Antibody variants against the enamine deaminase RidA

A glycine lies exposed on a helix of the enamine deaminase RidA, leaving a gap among the glutamate and arginine side chains around it. This site was the target for a series of antibody Fv variants. All structures and binding effects described here were predicted, and none was measured.

Target sequence: MRAIVPPGMENFPAQSGYSPGMICNGFLFMAGQLGRDAQMNVIADPEAQFARAFENVGRILTEAGCAVRDIVDLTTFHVGLQSHIGLFKQVRDRFMQGHQPPWTAIGIVELSRPGLLVEIKATARLPVA

Starting design: VH: QVELVQSGAEVKKPGESLKISCKGSGYTFTRSKIGWVRQAPGKGLEWMGEINYNNLKTEYSPSFQGQVTISADKSISTAYLQWSSLKASDTAMYYCARSDLFQDKIDYWGQGTLVTVSS VL: DIALTQPASVSGSPGQSITISCTGTSSDVRKYFEVSWYQQHPGKAPKLMIYENRFRPSGVSNRFSGSKSGNTASLTISGLQAEDEADYYCSSSEHLRGISVFGGGTKLTVL

Predicted complex (target, then binder):
């Protein structure tokens, strides 16, 4: 097993008690990603928040040597799902650039901080060496 | 030791075609975007567009859409900026610029290619 | 779309602190943006000084700092030195759209 900690997330294992990613048996398992910066500031604008959450997934993918096309499963957790799902899909499609992994979207009551609208949980395969 | 090396200065006449290059080394191409930035003499920086090496998709500034073509050859780690018909107003310094796919910072710049278009 | 506005010039004396502003405007008043700052000496390529509003890449002096409040980003140079005389550009993008924009640039003169 190998922990994956991209630049800007160096403090998460020691200070928050979890790894951004973990490689095991040819798969990259990623912690749920939120629309906040490395200083934990929540982005208020919904479109920008969704984009940052996906960019944070992308930063972990890149550190592990994966691409967006290597994502094999996508689960997203939403505050106010029905209010934001249309906009979220637009941002998802921009990030995925034609890749269509299995996707589950679930409405929830709240996330870890006020203003958070989405948490993105993704799993990727490692590319063949 | 990331390095971006651009092709040499060009002197052209209006109406001529031109293709300039930016060869990269010392970084993982599937993790990169290469952008092009124009600087007219005595003027500021203008973002023209970029190419994603992961999927070869391009994005253009609205001001440059249809004016230039950005392309790349991954096998030789080279990005290109191309005009089909140069104008005198294309006289400028052109920089290539590298960033990671998911960050909007430009962390490496080429040395620049001076293009002069005059009668 | 975000437009970035910078003052045309600023000046300061050696040892002073100066601040260069970069104000974003957009037709969508809720639009979020992040700013990078670039230094350009005459005849040279730009150099990244600050990214994501406030982070310094390795090799950039801690005399350079960045901040953002509302729609205005700021680059602050403390302990001003003669070699800081250059043009400074802010830049931003709309996330996941692959589009970047530069401010008009600010000429810093060290008196």
């Amino acid at each position: 097993m190998r922990a994956i900690v991209p630049p800007g997330m160096e403090n998460f294992p020691a200070q928050s008690g979890y790894s951004p990613g973990m490689i095991c048996n040819g798969f990259l398992f990623m912690a749920g990603q939120l629309g906040r910066d490395a200083q934990m500031n929540v982005i208020a604008d919904p479109e920008a928040q969704f984009a940052r959450a996906f960019e944070n997934v992308g930063r972990i993918l890149t550190e592990a040597g994966c691409a967006v096309r290597d994502i094999v499963d996508l689960t997203t957790f939403h505050v106010g799902l029905q209010s934001h799902i249309g906009l979220f899909k637009q941002v998802r499609d921009r990030f995925m650039q034609g890749h269509q992994p299995p996707w589950t979207a679930i409405g929830i009551v709240e996330l870890s901080r006020p203003g958070l609208l989405v948490e993105i949980k993704a799993t990727a395969r490692l590319p063949v060496a | 030791q990331v390095e971006l090396v651009q092709s040499g200065a060009e002197v052209k006449k209006p109406g001529e075609s031109l293709k300039i290059s930016c060869k990269g080394s010392g970084y993982t191409f599937t993790r990169s975007k290469i952008g092009w930035v124009r600087q007219a003499p005595g003027k500021g920086l203008e973002w023209m567009g970029e190419i994603n090496y992961n999927n070869l998709k391009t994005e253009y500034s609205p001001s440059f859409q249809g004016q230039v073509t950005i392309s790349a050859d991954k096998s030789i780690s080279t990005a290109y900026l191309q005009w089909s018909s140069l104008k005198a107003s294309d006289t400028a310094m052109y920089y290539c610029a590298r960033s990671d796919l998911f960050q909007d910072k430009i962390d490496y710049w080429g040395q620049g290619t001076l293009v002069t278009v005059s009668s | 779309d975000i437009a970035l506005t910078q003052p045309a010039s600023v000046s300061g004396s050696p040892g002073q602190s100066i601040t260069i502003s970069c104000t974003g405007t957009s037709s969508d008043v809720r639009k979020y943006f992040e700013v990078s700052w670039y230094q350009q000496h005459p005849g040279k390529a730009p150099k990244l000084m600050i990214y994501e509003n406030r982070f310094r890449p390795s090799g950039v002096s801690n005399r350079f700092s960045g901040s953002k409040s509302g729609n205005t980003a700021s680059l602050t140079i403390s302990g001003l030195q003669a070699e800081d005389e250059a043009d400074y550009y802010c830049s931003s993008s709309e996330h996941l759209r692959g589009i970047s924009v530069f401010g008009g640039g600010t000429k810093l003169t060290v008196l």

Binder residues are marked HC (heavy chain) or LC (light chain), and unmarked residues belong to the target. Numbering is sequential along each chain and follows no antibody scheme.

Step 1 made HC D100R in CDR-H3, where the aspartate had no lasting target contact. Given this substitution, predicted binding rose sharply. The arginine formed a salt bridge with E63, suggesting that its length and positive charge suited an acid the aspartate could only repel. This variant became the working design.

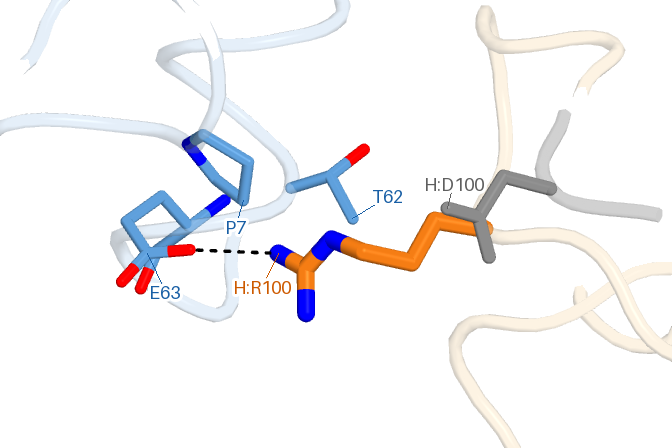
HC D100R is shown with the old side chain in gray, the new one in orange, and target residues P7, T62 and E63 in blue. Here and below, any dashes link polar atoms that lie close in one sampled model; only those that persist from model to model count as bonds in the text.

Step 2 combined HC F102W and LC L96E. The phenylalanine had rested against E55, G58 and F95, and the leucine against A51, E55, R94 and F95. The pair was predicted to impair binding and was set aside. The tryptophan reached further, to V68, while the glutamate paired with R94 but left F95 and sat near the like charge of E47. Either change could have been responsible.

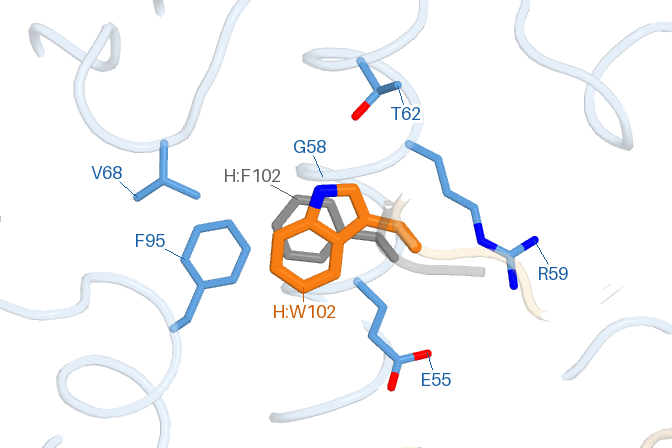
HC F102W is shown with target G58, V68 and F95.

Step 3 tried HC R100N, replacing the arginine paired with E63. Modeling suggested that the binder lost affinity, so the arginine stayed. The shorter, neutral asparagine held no contact, implying that the earlier gain owed something to the salt bridge beyond the removal of an acid.

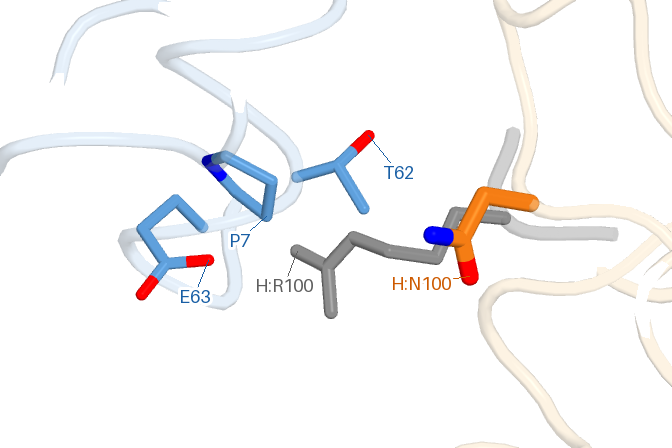
HC R100N is shown with target P7, T62 and E63.

Step 4 made LC L96R, at the leucine lying against A51, E55, R94 and F95. Afterward the predicted affinity was lower, and the leucine was kept. The arginine bridged to E47 but gave up the leucine's contacts. A salt bridge was apparently a poor trade for that packing.

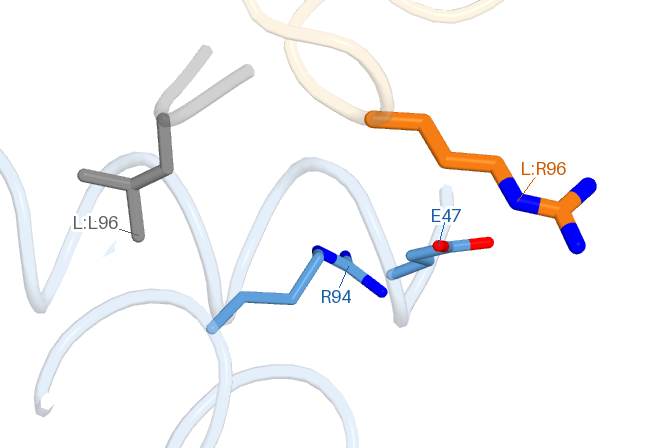
LC L96R is shown with target E47 and R94, the old binder overlaid on the new pose.

Step 5 combined HC D104H, HC K105Y and LC H95L. The aspartate had sat near the like charge of E55, the lysine had no regular partner, and the LC histidine had touched A51 and R52 and hydrogen-bonded to E55. With these substitutions, computed binding rose, and all three were carried forward. HC H104 now hydrogen-bonded to E55, LC L95 lay along A48, A51, R52 and E55, and HC Y105 remained unengaged. Relief of repulsion and broader nonpolar packing were both plausible causes.

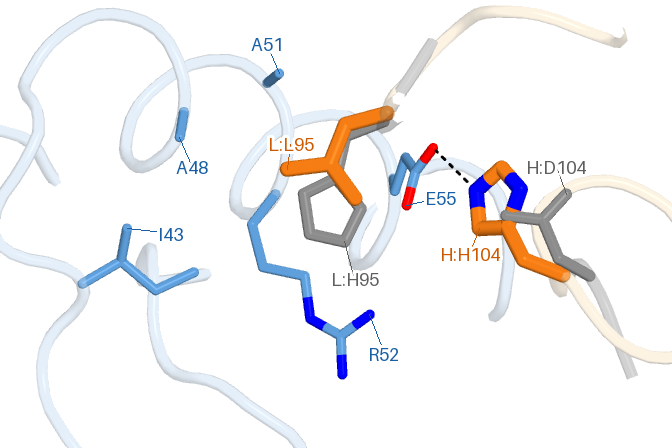
LC H95L and HC D104H are shown with target A48, A51, R52 and E55.

Step 6 paired LC R54T with LC E94K. The arginine had leaned on Q39, while the glutamate had no stable contact. Together the substitutions were predicted to improve binding, and both entered the working design. The threonine hydrogen-bonded to Q39, and LC Y32 gained a hydrogen bond to R52. The lysine found no partner, though its charge may have suited this acid-rich site. Neither substitution was tested alone.

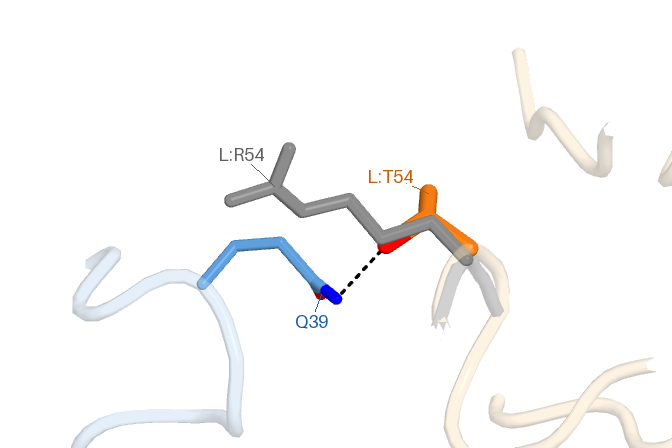
LC R54T is shown with target Q39.

Step 7 made HC L101N and LC N53R. The leucine had packed against T62, and the LC asparagine had only grazed Q39. Modeling indicated a loss of affinity, and neither was kept. The arginine gained a salt bridge to D37 and a hydrogen bond to Q39, but HC N101 scarcely reached T62. The lost packing may have outweighed the added polar contacts, which must compete with water.

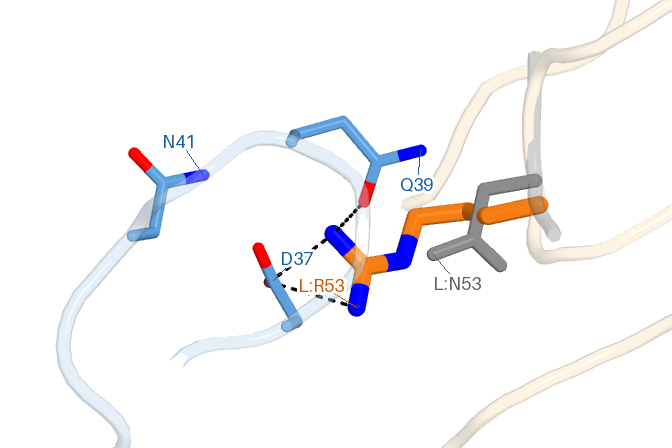
LC N53R is shown with target D37, Q39 and N41.

Step 8 combined HC N54W, HC F102R and LC L95V. The asparagine had brushed A67, the phenylalanine had covered E55, G58 and F95, and the leucine had run from A48 to E55. After these changes, modeled affinity was far lower, and the working design stood. The tryptophan added contacts from G65 to A67, but the arginine left F95 while pairing with E55, and the valine held only A51. Thinner packing at the latter two positions was the likely cost.

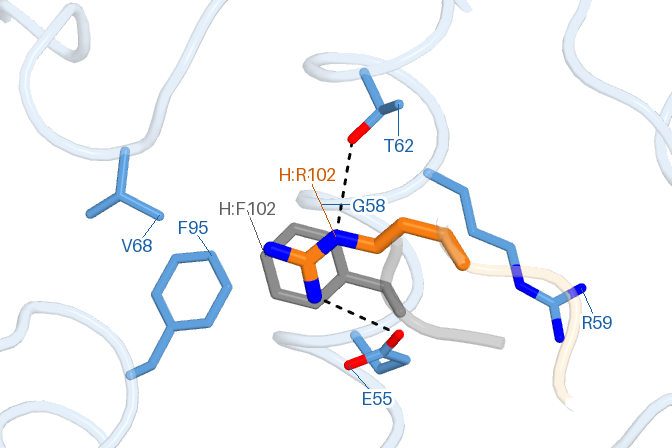
HC F102R is shown with target E55, G58 and F95.

Step 9 made HC R31N, where the arginine had lain against T62 and E63 and hydrogen-bonded to their backbone. Predicted binding stayed about level, and the arginine was retained. The asparagine kept only the packing against T62, so those hydrogen bonds seemed to contribute little.

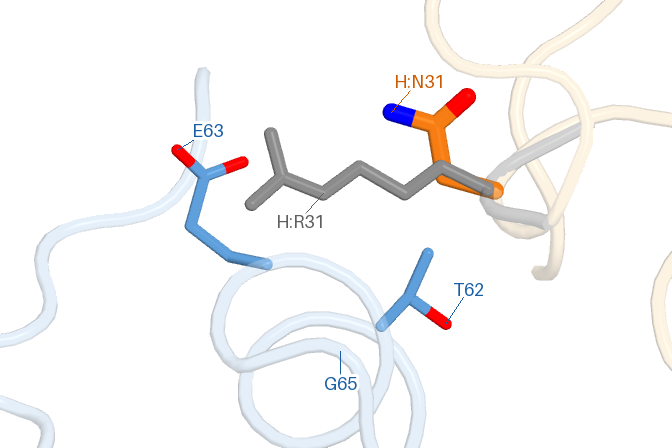
HC R31N is shown with target T62, E63 and G65.

Step 10 paired HC R31Q with LC L95T, changing the same arginine and the leucine along A48, A51, R52 and E55. This was predicted to weaken binding and was not adopted. The glutamine still bonded to the T62 backbone, whereas the threonine touched only E55. Since HC position 31 had tolerated asparagine, the small polar replacement for the leucine was the likelier cause.

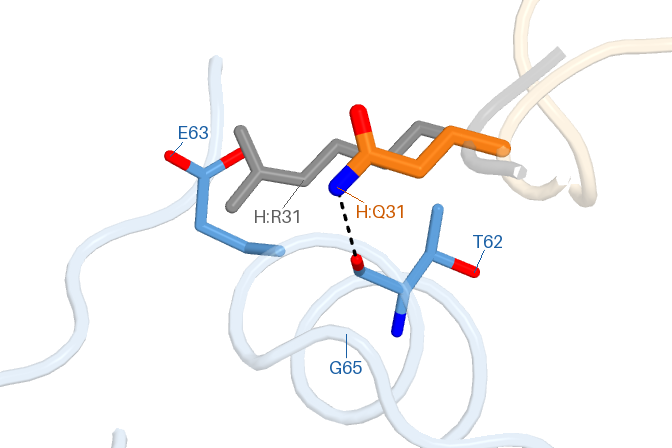
HC R31Q is shown with target T62, E63 and G65.

Step 11 combined HC N54L, HC F102Y and LC F55S. The asparagine had skimmed A67, the HC phenylalanine had met E55, G58 and F95, and the LC phenylalanine had touched A38. Modeling suggested that the binder roughly retained its affinity, and the working design was unchanged. The tyrosine preserved the ring's contacts, the leucine settled against A67, and the serine let go of A38. HC R31 gained a salt bridge to E63 while LC E52 lost one to R59. Tyrosine appeared tolerable, although gains and losses may have canceled.

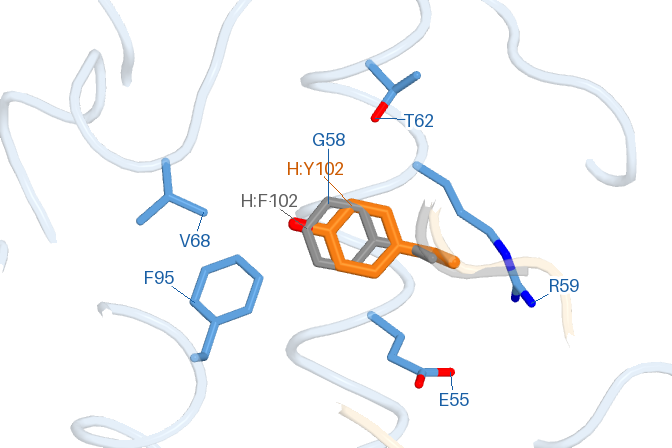
HC F102Y is shown with target E55, G58, R59 and F95.

Step 12 made LC N53S, LC F55S and LC L96F. The old residues had, respectively, grazed Q39, touched A38, and packed among A51, E55, R94 and F95. The expected affinity was then lower, and the set was dropped. The serines made little or no contact. LC F96 added V91, but HC F102 lost E55 and LC L95 lost R52, so the larger ring may have displaced its neighbors.

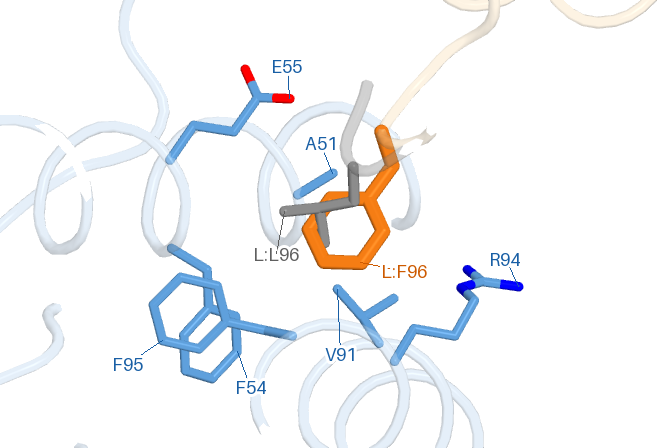
LC L96F is shown with target A51, V91, R94 and F95.

Step 13 tried HC H104Y, at the histidine that touched and hydrogen-bonded to E55. Given the tyrosine, predicted binding dropped, so the histidine stayed. Both E55 interactions survived, leaving the result without a local explanation, although HC R31 lost its packing against E63 and HC R100 against P7.

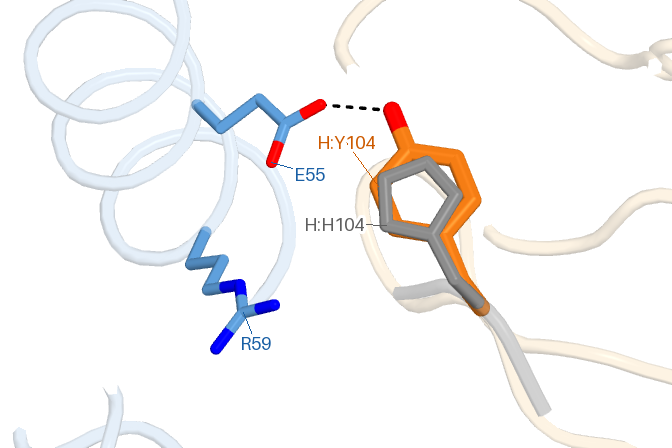
HC H104Y is shown with target E55 and R59.

Step 14 combined HC R31H, LC K31Y and LC E52I. The arginine had contacted T62 and E63, the lysine had formed a salt bridge with E47, and the glutamate another with R59. The combination was computed to impair binding and was discarded. The histidine shifted to G65, the tyrosine had no partner, and the isoleucine kept only a backbone hydrogen bond to Q39. Losing both salt bridges was a reasonable explanation.

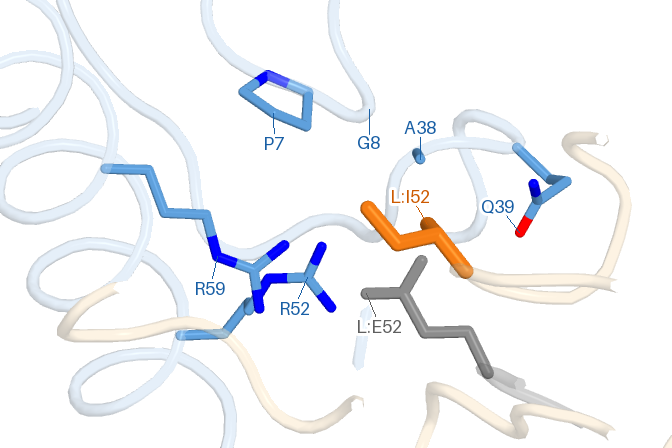
LC E52I is shown with target A38, Q39 and R59.

Step 15 paired HC F102V with LC K31M, replacing the ring against E55, G58 and F95 and the lysine beside D45 and E47. In the model the binder lost a great deal of affinity, and neither was kept. The valine still touched G58 but fell short of F95, and the methionine lay against E47 and A48. Because LC R30 took over the E47 salt bridge, the missing ring seemed the larger factor.

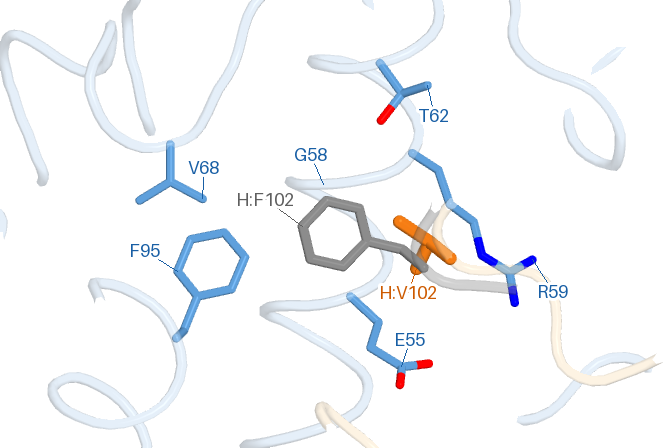
HC F102V is shown with target E55, G58, R59 and F95.

Step 16 made HC N54M and LC E52L. The asparagine had hardly reached A67, while the glutamate had contacted A38 and Q39 and paired with R59. Computed affinity was lower afterward, and the working design stood. The methionine met C66 and A67, and the leucine kept A38 and Q39 but could not pair with R59. That loss may have mattered, even though LC E34 bridged to R59 instead.

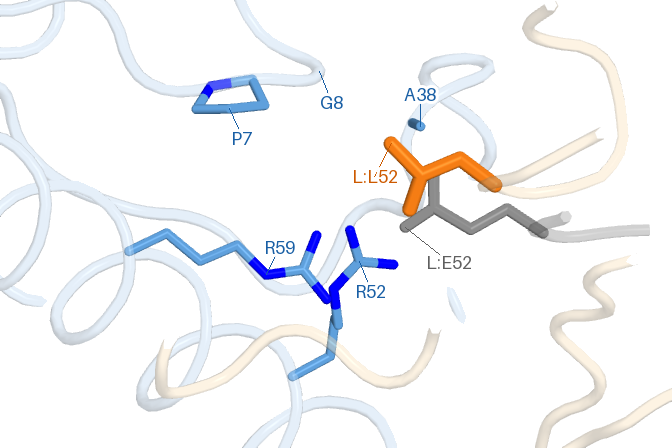
LC E52L is shown with target A38, R52 and R59.

Step 17 made HC F102G alone, at the ring against E55, G58 and F95. Predicted binding fell steeply, and the phenylalanine was retained. The glycine kept only the backbone hydrogen bond to R59, and HC Q103 lost its contact with that residue. The ring's packing probably anchored the loop, and glycine's flexibility may have added to the cost.

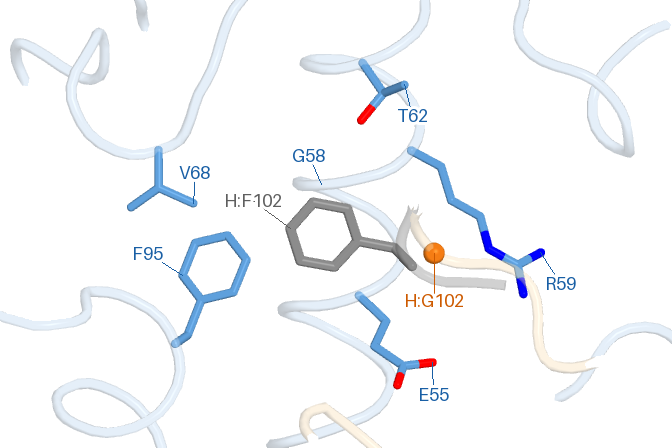
HC F102G is shown with target E55, G58, R59 and F95.

The best design overall came from step 6 and was predicted to bind far better than the start. It carried HC D100R, HC D104H, HC K105Y, LC R54T, LC E94K and LC H95L.

Final design: VH: QVELVQSGAEVKKPGESLKISCKGSGYTFTRSKIGWVRQAPGKGLEWMGEINYNNLKTEYSPSFQGQVTISADKSISTAYLQWSSLKASDTAMYYCARSRLFQHYIDYWGQGTLVTVSS VL: DIALTQPASVSGSPGQSITISCTGTSSDVRKYFEVSWYQQHPGKAPKLMIYENTFRPSGVSNRFSGSKSGNTASLTISGLQAEDEADYYCSSSKLLRGISVFGGGTKLTVL

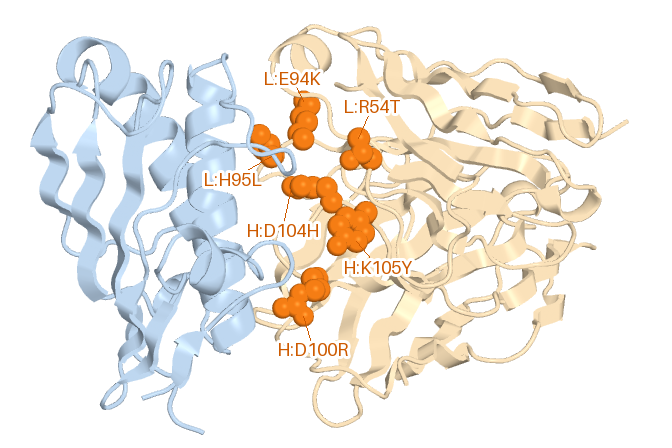
The final complex is shown with the target in pale blue, the binder in pale orange, and side chains that differ from the start as orange spheres.

The predictions most clearly favored an aromatic ring at HC 102, spanning G58 and F95, and an arginine at HC 100 to meet E63. They also preferred leucine at LC 96, against A51 and F95, and histidine over tyrosine at HC 104, beside E55. On the weaker evidence of combined substitutions, they favored leucines at LC 95 and HC 101, a glutamate at LC 52 facing R59, and LC T54 together with LC K94. HC 31 appeared more forgiving. The changes to avoid were small or charged residues at HC 102, charges at LC 96, shorter side chains at LC 95, and acids facing E55 or E63. New salt bridges did not appear to compensate for lost nonpolar packing.